The starting design was an antibody Fv set against a PqqD family protein from Sphingomonas.

Target: MTYLSKMADRLTEAEIDDEIVVMRTDTGEFYSLTGTAAAIWRLIDGTRDRAAVTCALSDEFNGQKASISREVNEFVSELEELGLITHS

Starting Fv: VH: QVQLVQSGAEVKKPGSSVKVSCKASGGTSSSRVISWVRQAPGQGLEWMGGIIPIDGTANYAQKFQGRVTITADESTSTAYMELSSLRSEDTAVYYCARGDPLSGDLLDRWKGGLGIWGQGTTVTVSS VL: QSALTQPASVSASPGQSITISCTGTSSDIGGYNYVSWYQQHPGKAPKLLIFDVRGFASGVSHRFSGSKSGNTASLTISGLQAEDEADYYCSSNTDSNTLVFGTGTKVTVL

Predicted complex (target, then binder):
């Protein structure tokens, strides 16, 4: 089972207006998430796999599910490479 | 990490064409735009055009319309830029660059900043 | 589509702050929130610093910050350091799914 979770032990985050700023506490690097990136980030809470995130966004953004799925997969893969999320 | 690796330097005569390749490696395939940007010696950056690899849709800057063709071969993760009817003022470094995965709009692959750049390909046009 | 307008050069001493302007039209900067900023050292490919007006690219120092008002975007470099001496370019997406770069600004650290 591949539910997506934030690396909470190694992150701090703050939301200012519609921007989420995430910092890795081990490296001190910051990442800015806005728009759809922020929307995806908010959906990563340990209860959703990639397909569930796609479904939630499809309802919100009124887009084709296949197109949204590809973008979610790419974004989630980038978050994994940056060490910001894991699977639980 | 994704890397963009471009083909080597070219020396061309006026009136000929050049085709530069840009291969993505080390990561997953992407639906993000691949853009071509050139820079003549001592000059600024100039966007030439781009392509969405998964559907082959290309857009071009008006200045290059009719002389530039941008294509992609998704099976090899490679994009190409061909510039025809070369002139001496086409002497430049040609970069490929890919849209940053954290930038832009989920539903519009053309939007956002160019986060990953190739090393550049020098094209020299001389008689 | 004309290039976005930037000052040709800006200079300041180490530790100071500078701001680089980038002026376009309602068809690019004014109409959309897809302004980006790039740093380019001599002989190197450009490096993305700021995307979507104020978002930070991976690994970029928070001494860089972006903003916009109307048809003008701005990049601020605070706490200027020697390695910030480079050329800086803005860019914006347009109404026609094209991209336009600014004219470029040379930053000199005195």
């Amino acid at each position: 089972m591949t539910y997506l979770s934030k690396m909470a032990d190694r992150l701090t985050e703050a939301e200012i207006d519609d921007e989420i700023v995430v910092m890795r506490t081990d490296t001190g690097e910051f990442y800015s998430l806005t728009g759809t990136a922020a929307a995806i980030w908010r959906l990563i809470d340990g209860t959703r796999d990639r397909a569930a995130v796609t479904c939630a966004l499809s309802d919100e953004f009124n887009g084709q599910k296949a197109s949204i799925s590809r973008e979610v997969n790419e974004f989630v893969s980038e978050l994994e490479e940056l060490g910001l999320i894991t699977h639980s | 990490q994704v890397q963009l690796v471009q083909s080597g330097a070219e020396v061309k005569k006026p009136g000929s064409s050049v085709k530069v390749s840009c291969k993505a490696s080390g990561g997953t395939s992407s639906s993000r735009v691949i853009s071509w940007v050139r820079q003549a010696p001592g000059q600024g950056l100039e966007w030439m055009g781009g392509i969405i690899p998964i559907d082959g849709t290309a857009n071009y800057a008006q200045k290059f319309q009719g002389r530039v063709t941008i294509t992609a071969d998704e099976s090899t993760s490679t994009a190409y830029m061909e510039l025809s009817s070369l002139r001496s003022e086409d002497t430049a470094v040609y970069y490929c660059a890919r849209g940053d995965p954290l930038s832009g709009d989920l539903l519009d692959r053309w939007k956002g900043g160019l986060g990953i750049w190739g090393q550049g390909t020098t094209v020299t046009v001389s008689s | 589509q004309s290039a976005l307008t930037q000052p040709a050069s800006v200079s300041a001493s180490p530790g100071q702050s500078i701001t680089i302007s980038c002026t376009g039209t309602s068809s690019d900067i004014g109409g959309y929130n897809y302004v980006s900023w790039y740093q380019q050292h001599p002989g190197k490919a450009p490096k993305l610093l700021i995307f979507d007006v104020r978002g930070f690219a991976s690994g970029v120092s928070h001494r860089f910050s972006g903003s916009k008002s109307g048809n003008t975007a701005s990049l601020t470099i605070s706490g200027l350091q020697a390695e910030d001496e480079a050329d800086y370019y803005c860019s914006s997406n347009t109404d026609s799914n094209t991209l336009v770069f600014g004219t470029g600004t040379k930053v000199t650290v005195l």

All structures and binding outcomes here were computed, and none was measured. Numbering runs sequentially along each chain; antibody residues carry VH or VL, and unprefixed residues belong to the target.

CDR-H3 lay across the target's helices, with VH Leu102 against Phe75 and Leu82, VH Leu106 against Thr36 and Glu71, and VH Leu107 against Phe61 and Ile68. CDR-H1 made polar contacts with Glu71 and Glu74. On the neighbouring strand, VL Phe56 formed a backbone hydrogen bond to Ser32, and VL His62 rested on Phe30.

## Variant 1

VH p.Ile54Val/p.Leu107Arg with VL p.Gly55Leu was predicted to impair binding. No reliable pose emerged, and the starting design stayed ahead. Arginine plausibly suited the hydrophobic Phe61 and Ile68 poorly, although the three substitutions could not be separated.

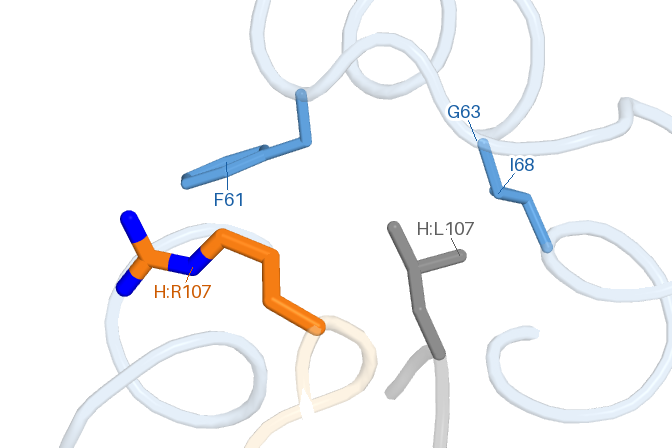
VH p.Leu107Arg near Phe61, Gly63 and Ile68, with the old side chain gray, the new one orange and target residues blue. These views use one predicted model apiece and draw its polar contacts as dashes; a bond that most other predictions lack is treated as absent in the text.

## Variant 2

VH p.Ser30Val left the ranking essentially unchanged and was not kept. Serine and valine both only grazed Glu74. VH Ser29 gained a hydrogen bond to that glutamate, while VH Leu107 lost touch with Ile68.

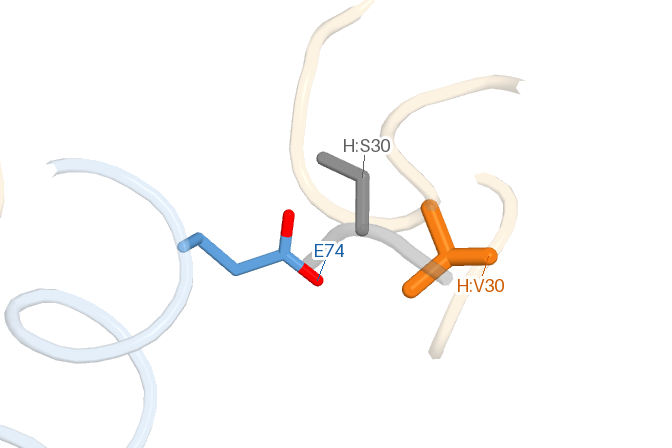
VH p.Ser30Val beside Glu74.

## Variant 3

VH p.Pro101Phe with VL p.Phe51Trp ranked lower and was dropped. The complex could not be modelled with confidence. The proline had rested on Glu78 and may have shaped CDR-H3, while tryptophan added framework bulk near Ser32; either change could have been responsible.

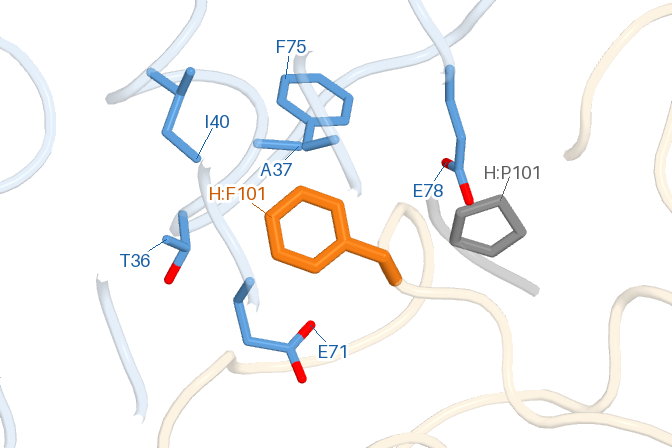
VH p.Pro101Phe with Thr36, Ala37, Ile40, Glu71, Phe75 and Glu78.

## Variant 4

VH p.Leu102Phe was predicted to stabilize the complex and became the best design so far. Leucine had reached Phe75 and Leu82; phenylalanine kept both and added Tyr31, Leu33 and Leu79. The ring apparently filled a hydrophobic pocket between strand and helix more completely, outweighing a lost contact between VH Leu107 and Ile68.

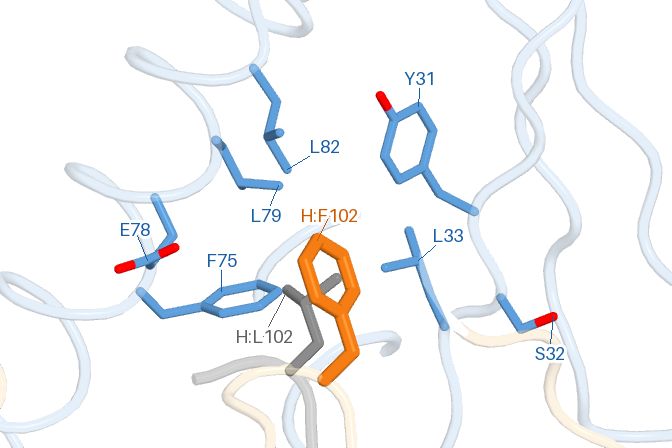
VH p.Leu102Phe among Tyr31, Leu33, Phe75, Leu79 and Leu82.

## Variant 5

With VH p.Ser30Arg/p.Asp105Phe, the Fv was expected to be a weaker binder, so neither substitution was retained. The arginine bonded to Glu74 through its backbone, without forming a salt bridge. The phenylalanine skimmed Thr36 just as aspartate had, probably leaving a hydrophobic ring with little to cover it. VH Ser31 also lost its hydrogen bond to Glu71.

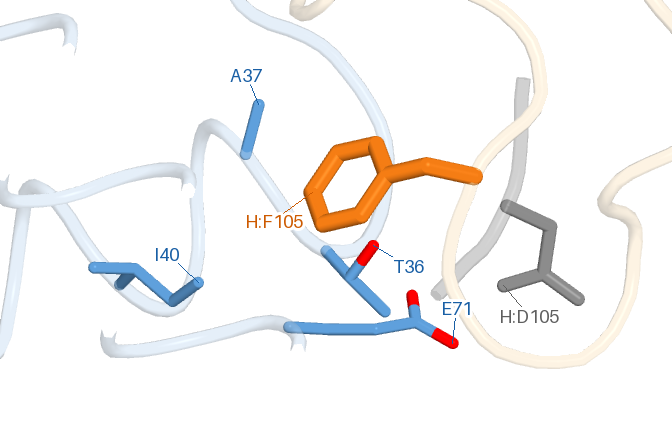
VH p.Asp105Phe near Thr36, Ala37, Ile40 and Glu71.

## Variant 6

VH p.Ser30Gly/p.Gly104Asp with VL p.Gly55Leu ranked far lower and was discarded. It gave no trustworthy pose. The two original glycines had lain at the target's surface, VH Gly104 by Thr36 and VL Gly55 by Glu19 and Ser32, where side chains might crowd the interface or strain the loops.

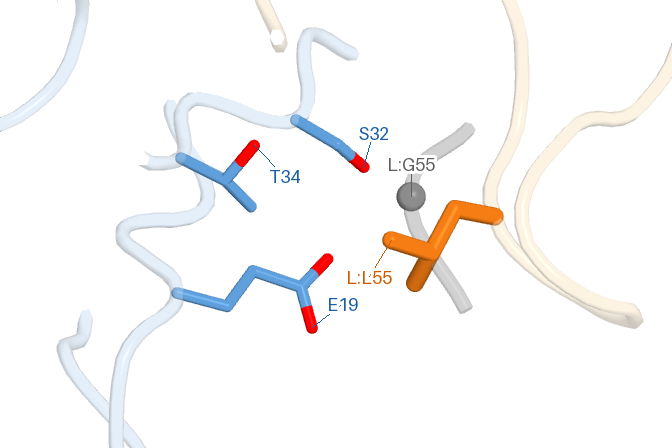
VL p.Gly55Leu near Glu19, Ser32 and Thr34.

## Variant 7

VH p.Thr28Ile/p.Pro101Glu with VL p.Ser58Glu was predicted to destabilize the complex and was set aside. VH position 28 made no consistent contact with either side chain. Both new glutamates found packing partners, but VH Glu101 sat close to Glu78 and VL Glu58 close to Glu29, suggesting that charge repulsion was the cost.

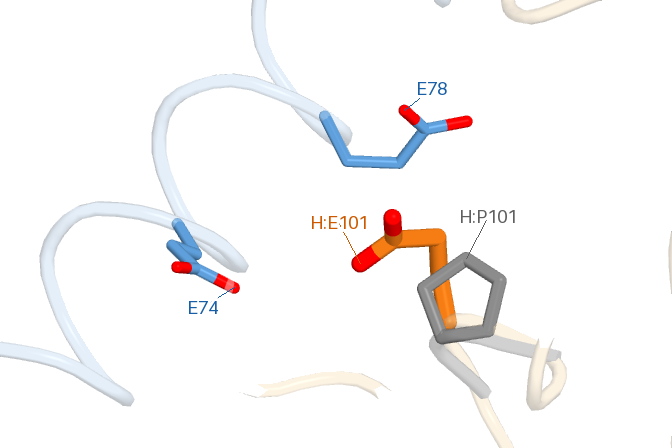
VH p.Pro101Glu beside Glu74 and Glu78.

## Variant 8

VH p.Ser29Lys/p.Ile54Val/p.Leu106His was predicted to improve binding, and all three were carried forward. VH His106 kept the backbone hydrogen bond to Thr36, added one from its side chain, and exchanged contact with Ile68 for Ala37, Ile40 and Phil75's ring. An imidazole can both pack and hydrogen-bond, which seemed to suit this partly polar site.

VH Lys29 gave up serine's bond to Glu74 and, like VH Val54, only brushed Arg70. Elsewhere, VH Glu74 gained a salt bridge to Arg70 and VH Arg109 lost one to Glu71. Histidine was the likeliest contributor, but it was not introduced alone.

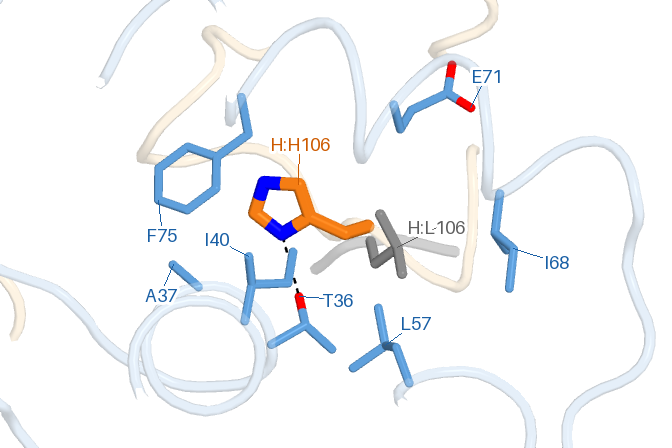
VH p.Leu106His among Thr36, Ala37, Ile40, Glu71 and Phe75.

## Variant 9

VH p.Ser31Thr/p.Phe102Leu ranked far below the best design so far and was rejected. No dependable pose remained. Returning to leucine presumably left the pocket around Leu33 and Leu79 underfilled, though threonine might also have disturbed the bonds from VH Ser31 to Arg70 and Glu71.

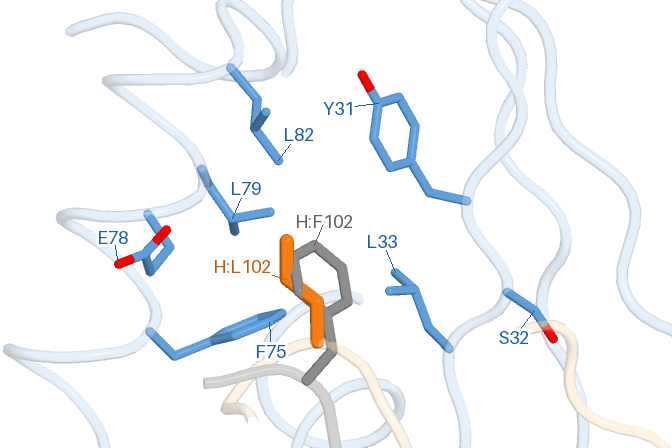
VH p.Phe102Leu among Tyr31, Leu33, Phe75, Leu79 and Leu82.

## Variant 10

VH p.Ser30His/p.Arg109Asn was predicted to impair binding severely and went no further. The Fv could not be placed confidently. VH Ser30 had made only glancing contacts and VH Arg109 had leaned on Ser67, which hardly explained so large a loss. Removing a positive charge near an acidic helix may have contributed.

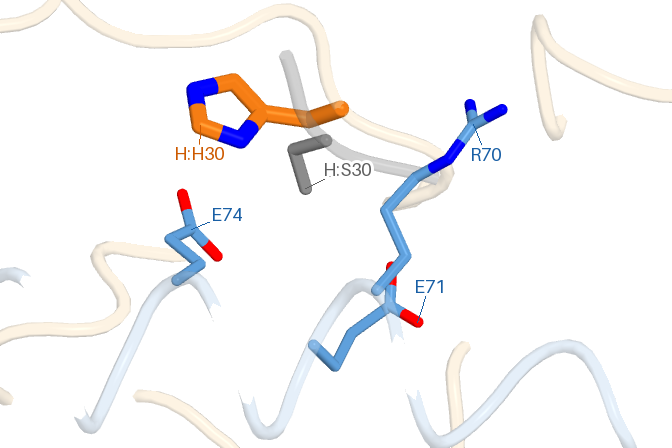
VH p.Ser30His near Arg70, Glu71 and Glu74, with the variant overlaid on the earlier design's pose.

## Variant 11

VH p.Ser31Ala with VL p.Phe56Arg was expected to be a much weaker binder and was not pursued. Alanine lacked the hydroxyl that had bonded to Arg70 and Glu71. VL Phe56 had covered Val21, Phe30, Tyr31 and Ser32, with a backbone bond to Ser32, whereas arginine scarcely reached Ser32. Both chains thus gave up contacts, and either loss could have mattered.

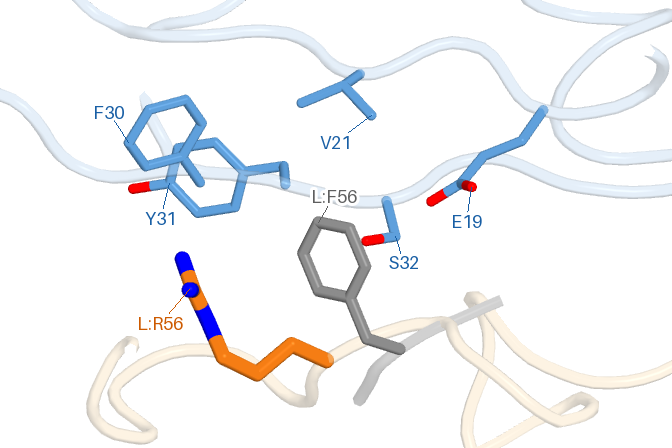
VL p.Phe56Arg near Glu19, Val21, Phe30, Tyr31 and Ser32.

## Variant 12

VH p.His106Glu was predicted to destabilize the complex, so histidine stayed. Glutamate preserved the backbone bond to Thr36 but lost the side-chain bond, along with packing against Thr36, Ile40 and Glu71. It also brought a negative charge close to Glu78. Poorer filling and repulsion probably acted together.

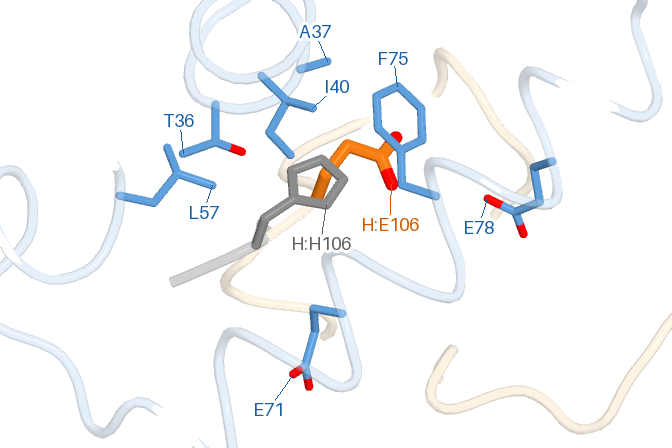
VH p.His106Glu among Thr36, Ala37, Ile40, Glu71, Phe75 and Glu78.

## Variant 13

VH p.Arg32Val with VL p.Asp52Asn ranked much lower and was abandoned. Its pose was unresolved. VH Arg32 had lain against Glu71 and formed a salt bridge with Glu74, a bridge valine could not make. VL Asp52 had hydrogen-bonded to Thr34, so even the conservative change to asparagine could have shared the blame.

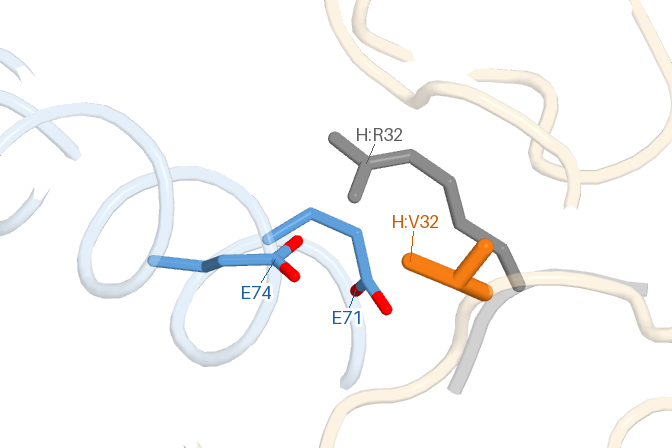
VH p.Arg32Val near Glu71 and Glu74, with the variant superposed on the earlier design's pose.

## Variant 14

VH p.His106Ser with VL p.Phe56Thr was predicted to destabilize the complex greatly and was dropped. No convincing pose was found. Two broadly packed rings had given way to small polar side chains, probably stripping contact from the helices and the strand at once.

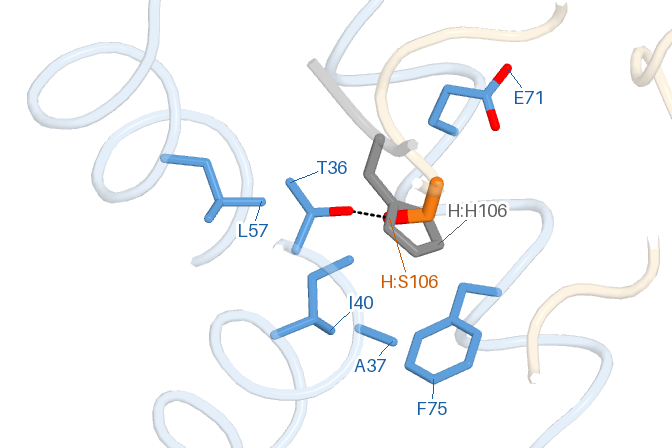
VH p.His106Ser among Thr36, Ala37, Ile40, Glu71 and Phe75.

## Variant 15

VL p.Phe56Leu alone was expected to be a far weaker binder, and phenylalanine was retained. The prediction no longer settled on a reliable pose. Since leucine is also hydrophobic, the stretch over Val21, Phe30, Tyr31 and Ser32 seemed to need the size or flat face of the ring.

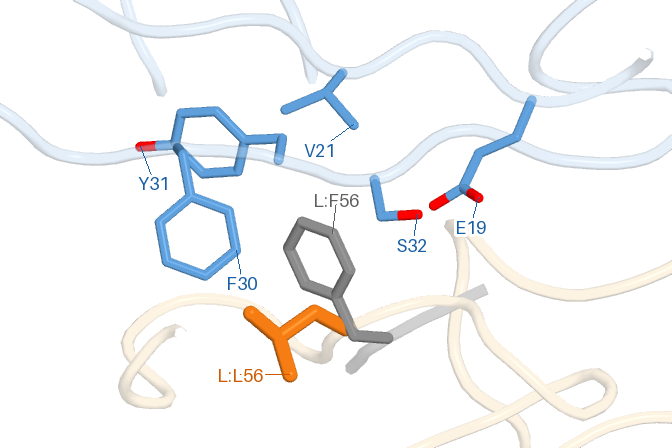
VL p.Phe56Leu near Val21, Phe30, Tyr31 and Ser32.

## Variant 16

VH p.Leu107Phe with VL p.Arg54Lys ranked higher and became the best design so far. Phenylalanine met the same residues as leucine, Thr36, Leu57, Phe61 and Ile68, perhaps fitting them more snugly. Lysine only grazed Glu19, where arginine had also skimmed Asp17 and Asp18. CDR-H1 shifted too: VH Thr28 gained a hydrogen bond to Glu78, VH Ser31 moved its bonding from Glu71 to Glu74, and VH Arg32 lost its salt bridge. The contacts did not single out a cause.

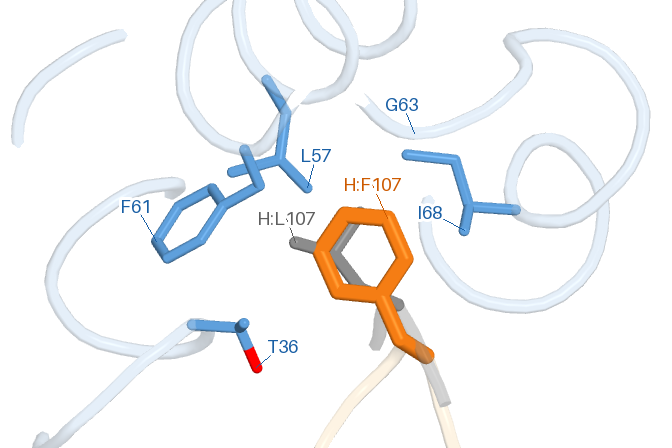
VH p.Leu107Phe among Thr36, Leu57, Phe61, Gly63 and Ile68.

## Variant 17

VH p.Ser31Thr with VL p.Ser58Ile was predicted to improve binding, and both were kept. Threonine preserved serine's backbone and side-chain bonds to Glu74 and added packing against Arg70. Isoleucine settled onto Glu29 and Tyr31, where serine had made only slight contact with the strand. VH Ser30 gained a bond to Glu74, while VH Thr28 lost its contacts. Either substitution could have helped, and threonine's acceptance here pointed to the loss of VH Phe102 as the likelier problem in variant 9.

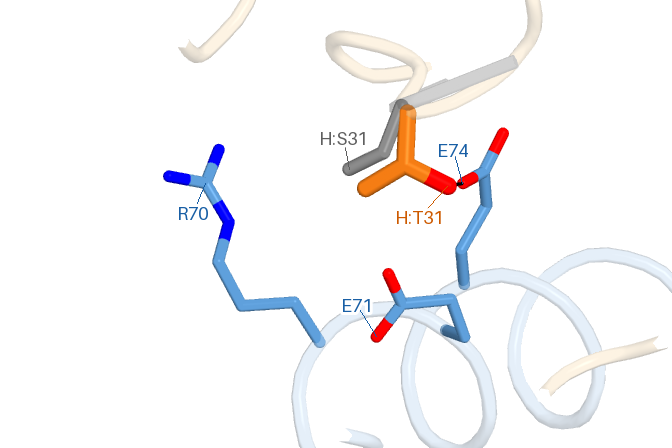
VH p.Ser31Thr beside Arg70, Glu71 and Glu74.

## Variant 18

VH p.Ser30Arg with VL p.Phe51Met/p.Phe56Tyr ranked lower and was not adopted. Arginine traded serine's side-chain bond to Glu74 for a backbone one. Both VL phenylalanines had pressed against Ser32; methionine scarcely touched it, and tyrosine made only a backbone bond. New salt bridges from VH Lys29 to Glu78 and Glu81 apparently did not make up for these losses.

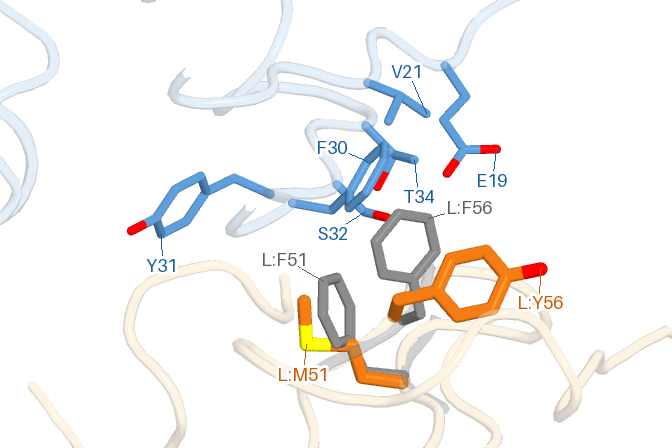
VL p.Phe51Met/p.Phe56Tyr near Glu19, Val21, Phe30, Tyr31, Ser32 and Thr34.

## The final design

Variant 17 was the best overall, ranking far above the start with a confidently predicted interface. It carried VH p.Ser29Lys/p.Ser31Thr/p.Ile54Val/p.Leu102Phe/p.Leu106His/p.Leu107Phe and VL p.Arg54Lys/p.Ser58Ile.

Final Fv: VH: QVQLVQSGAEVKKPGSSVKVSCKASGGTKSTRVISWVRQAPGQGLEWMGGIIPVDGTANYAQKFQGRVTITADESTSTAYMELSSLRSEDTAVYYCARGDPFSGDHFDRWKGGLGIWGQGTTVTVSS VL: QSALTQPASVSASPGQSITISCTGTSSDIGGYNYVSWYQQHPGKAPKLLIFDVKGFAIGVSHRFSGSKSGNTASLTISGLQAEDEADYYCSSNTDSNTLVFGTGTKVTVL

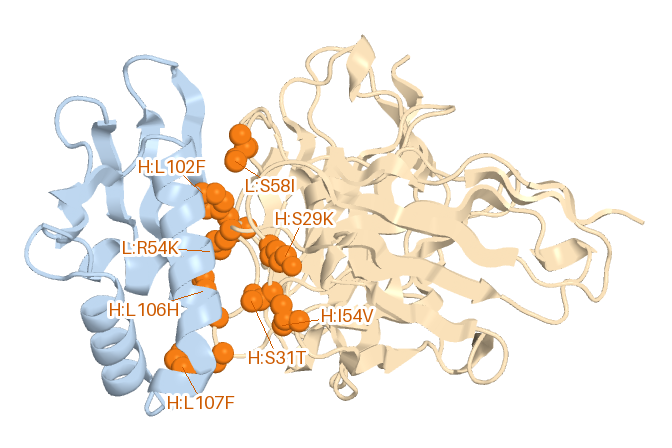
The whole final complex, with the target pale blue, the binder pale orange and side chains differing from the start as orange spheres.

The predictions favored three rings on CDR-H3: phenylalanine at VH 102 in the Tyr31, Leu33, Phe75, Leu79 and Leu82 pocket, histidine at VH 106 bonding to Thr36, and phenylalanine at VH 107 against Leu57, Phe61 and Ile68. Along the strand they favored phenylalanine at VL 56. Single substitutions supported VH 102, VH 106 and VL 56; the remaining preferences rested on combined changes. These included small hydroxyl side chains at VH 30 and 31 facing Glu74, and isoleucine at VL 58 over Tyr31.

The predictions disfavored shrinking the rings or placing acidic side chains near Glu78 and Glu29. They also argued, less directly, against replacing VH Pro101, VL Gly55 or the arginines at VH 32 and 109. Added positive charge was no general remedy on this acidic surface, where the clearest predicted gain came from filling a hydrophobic pocket.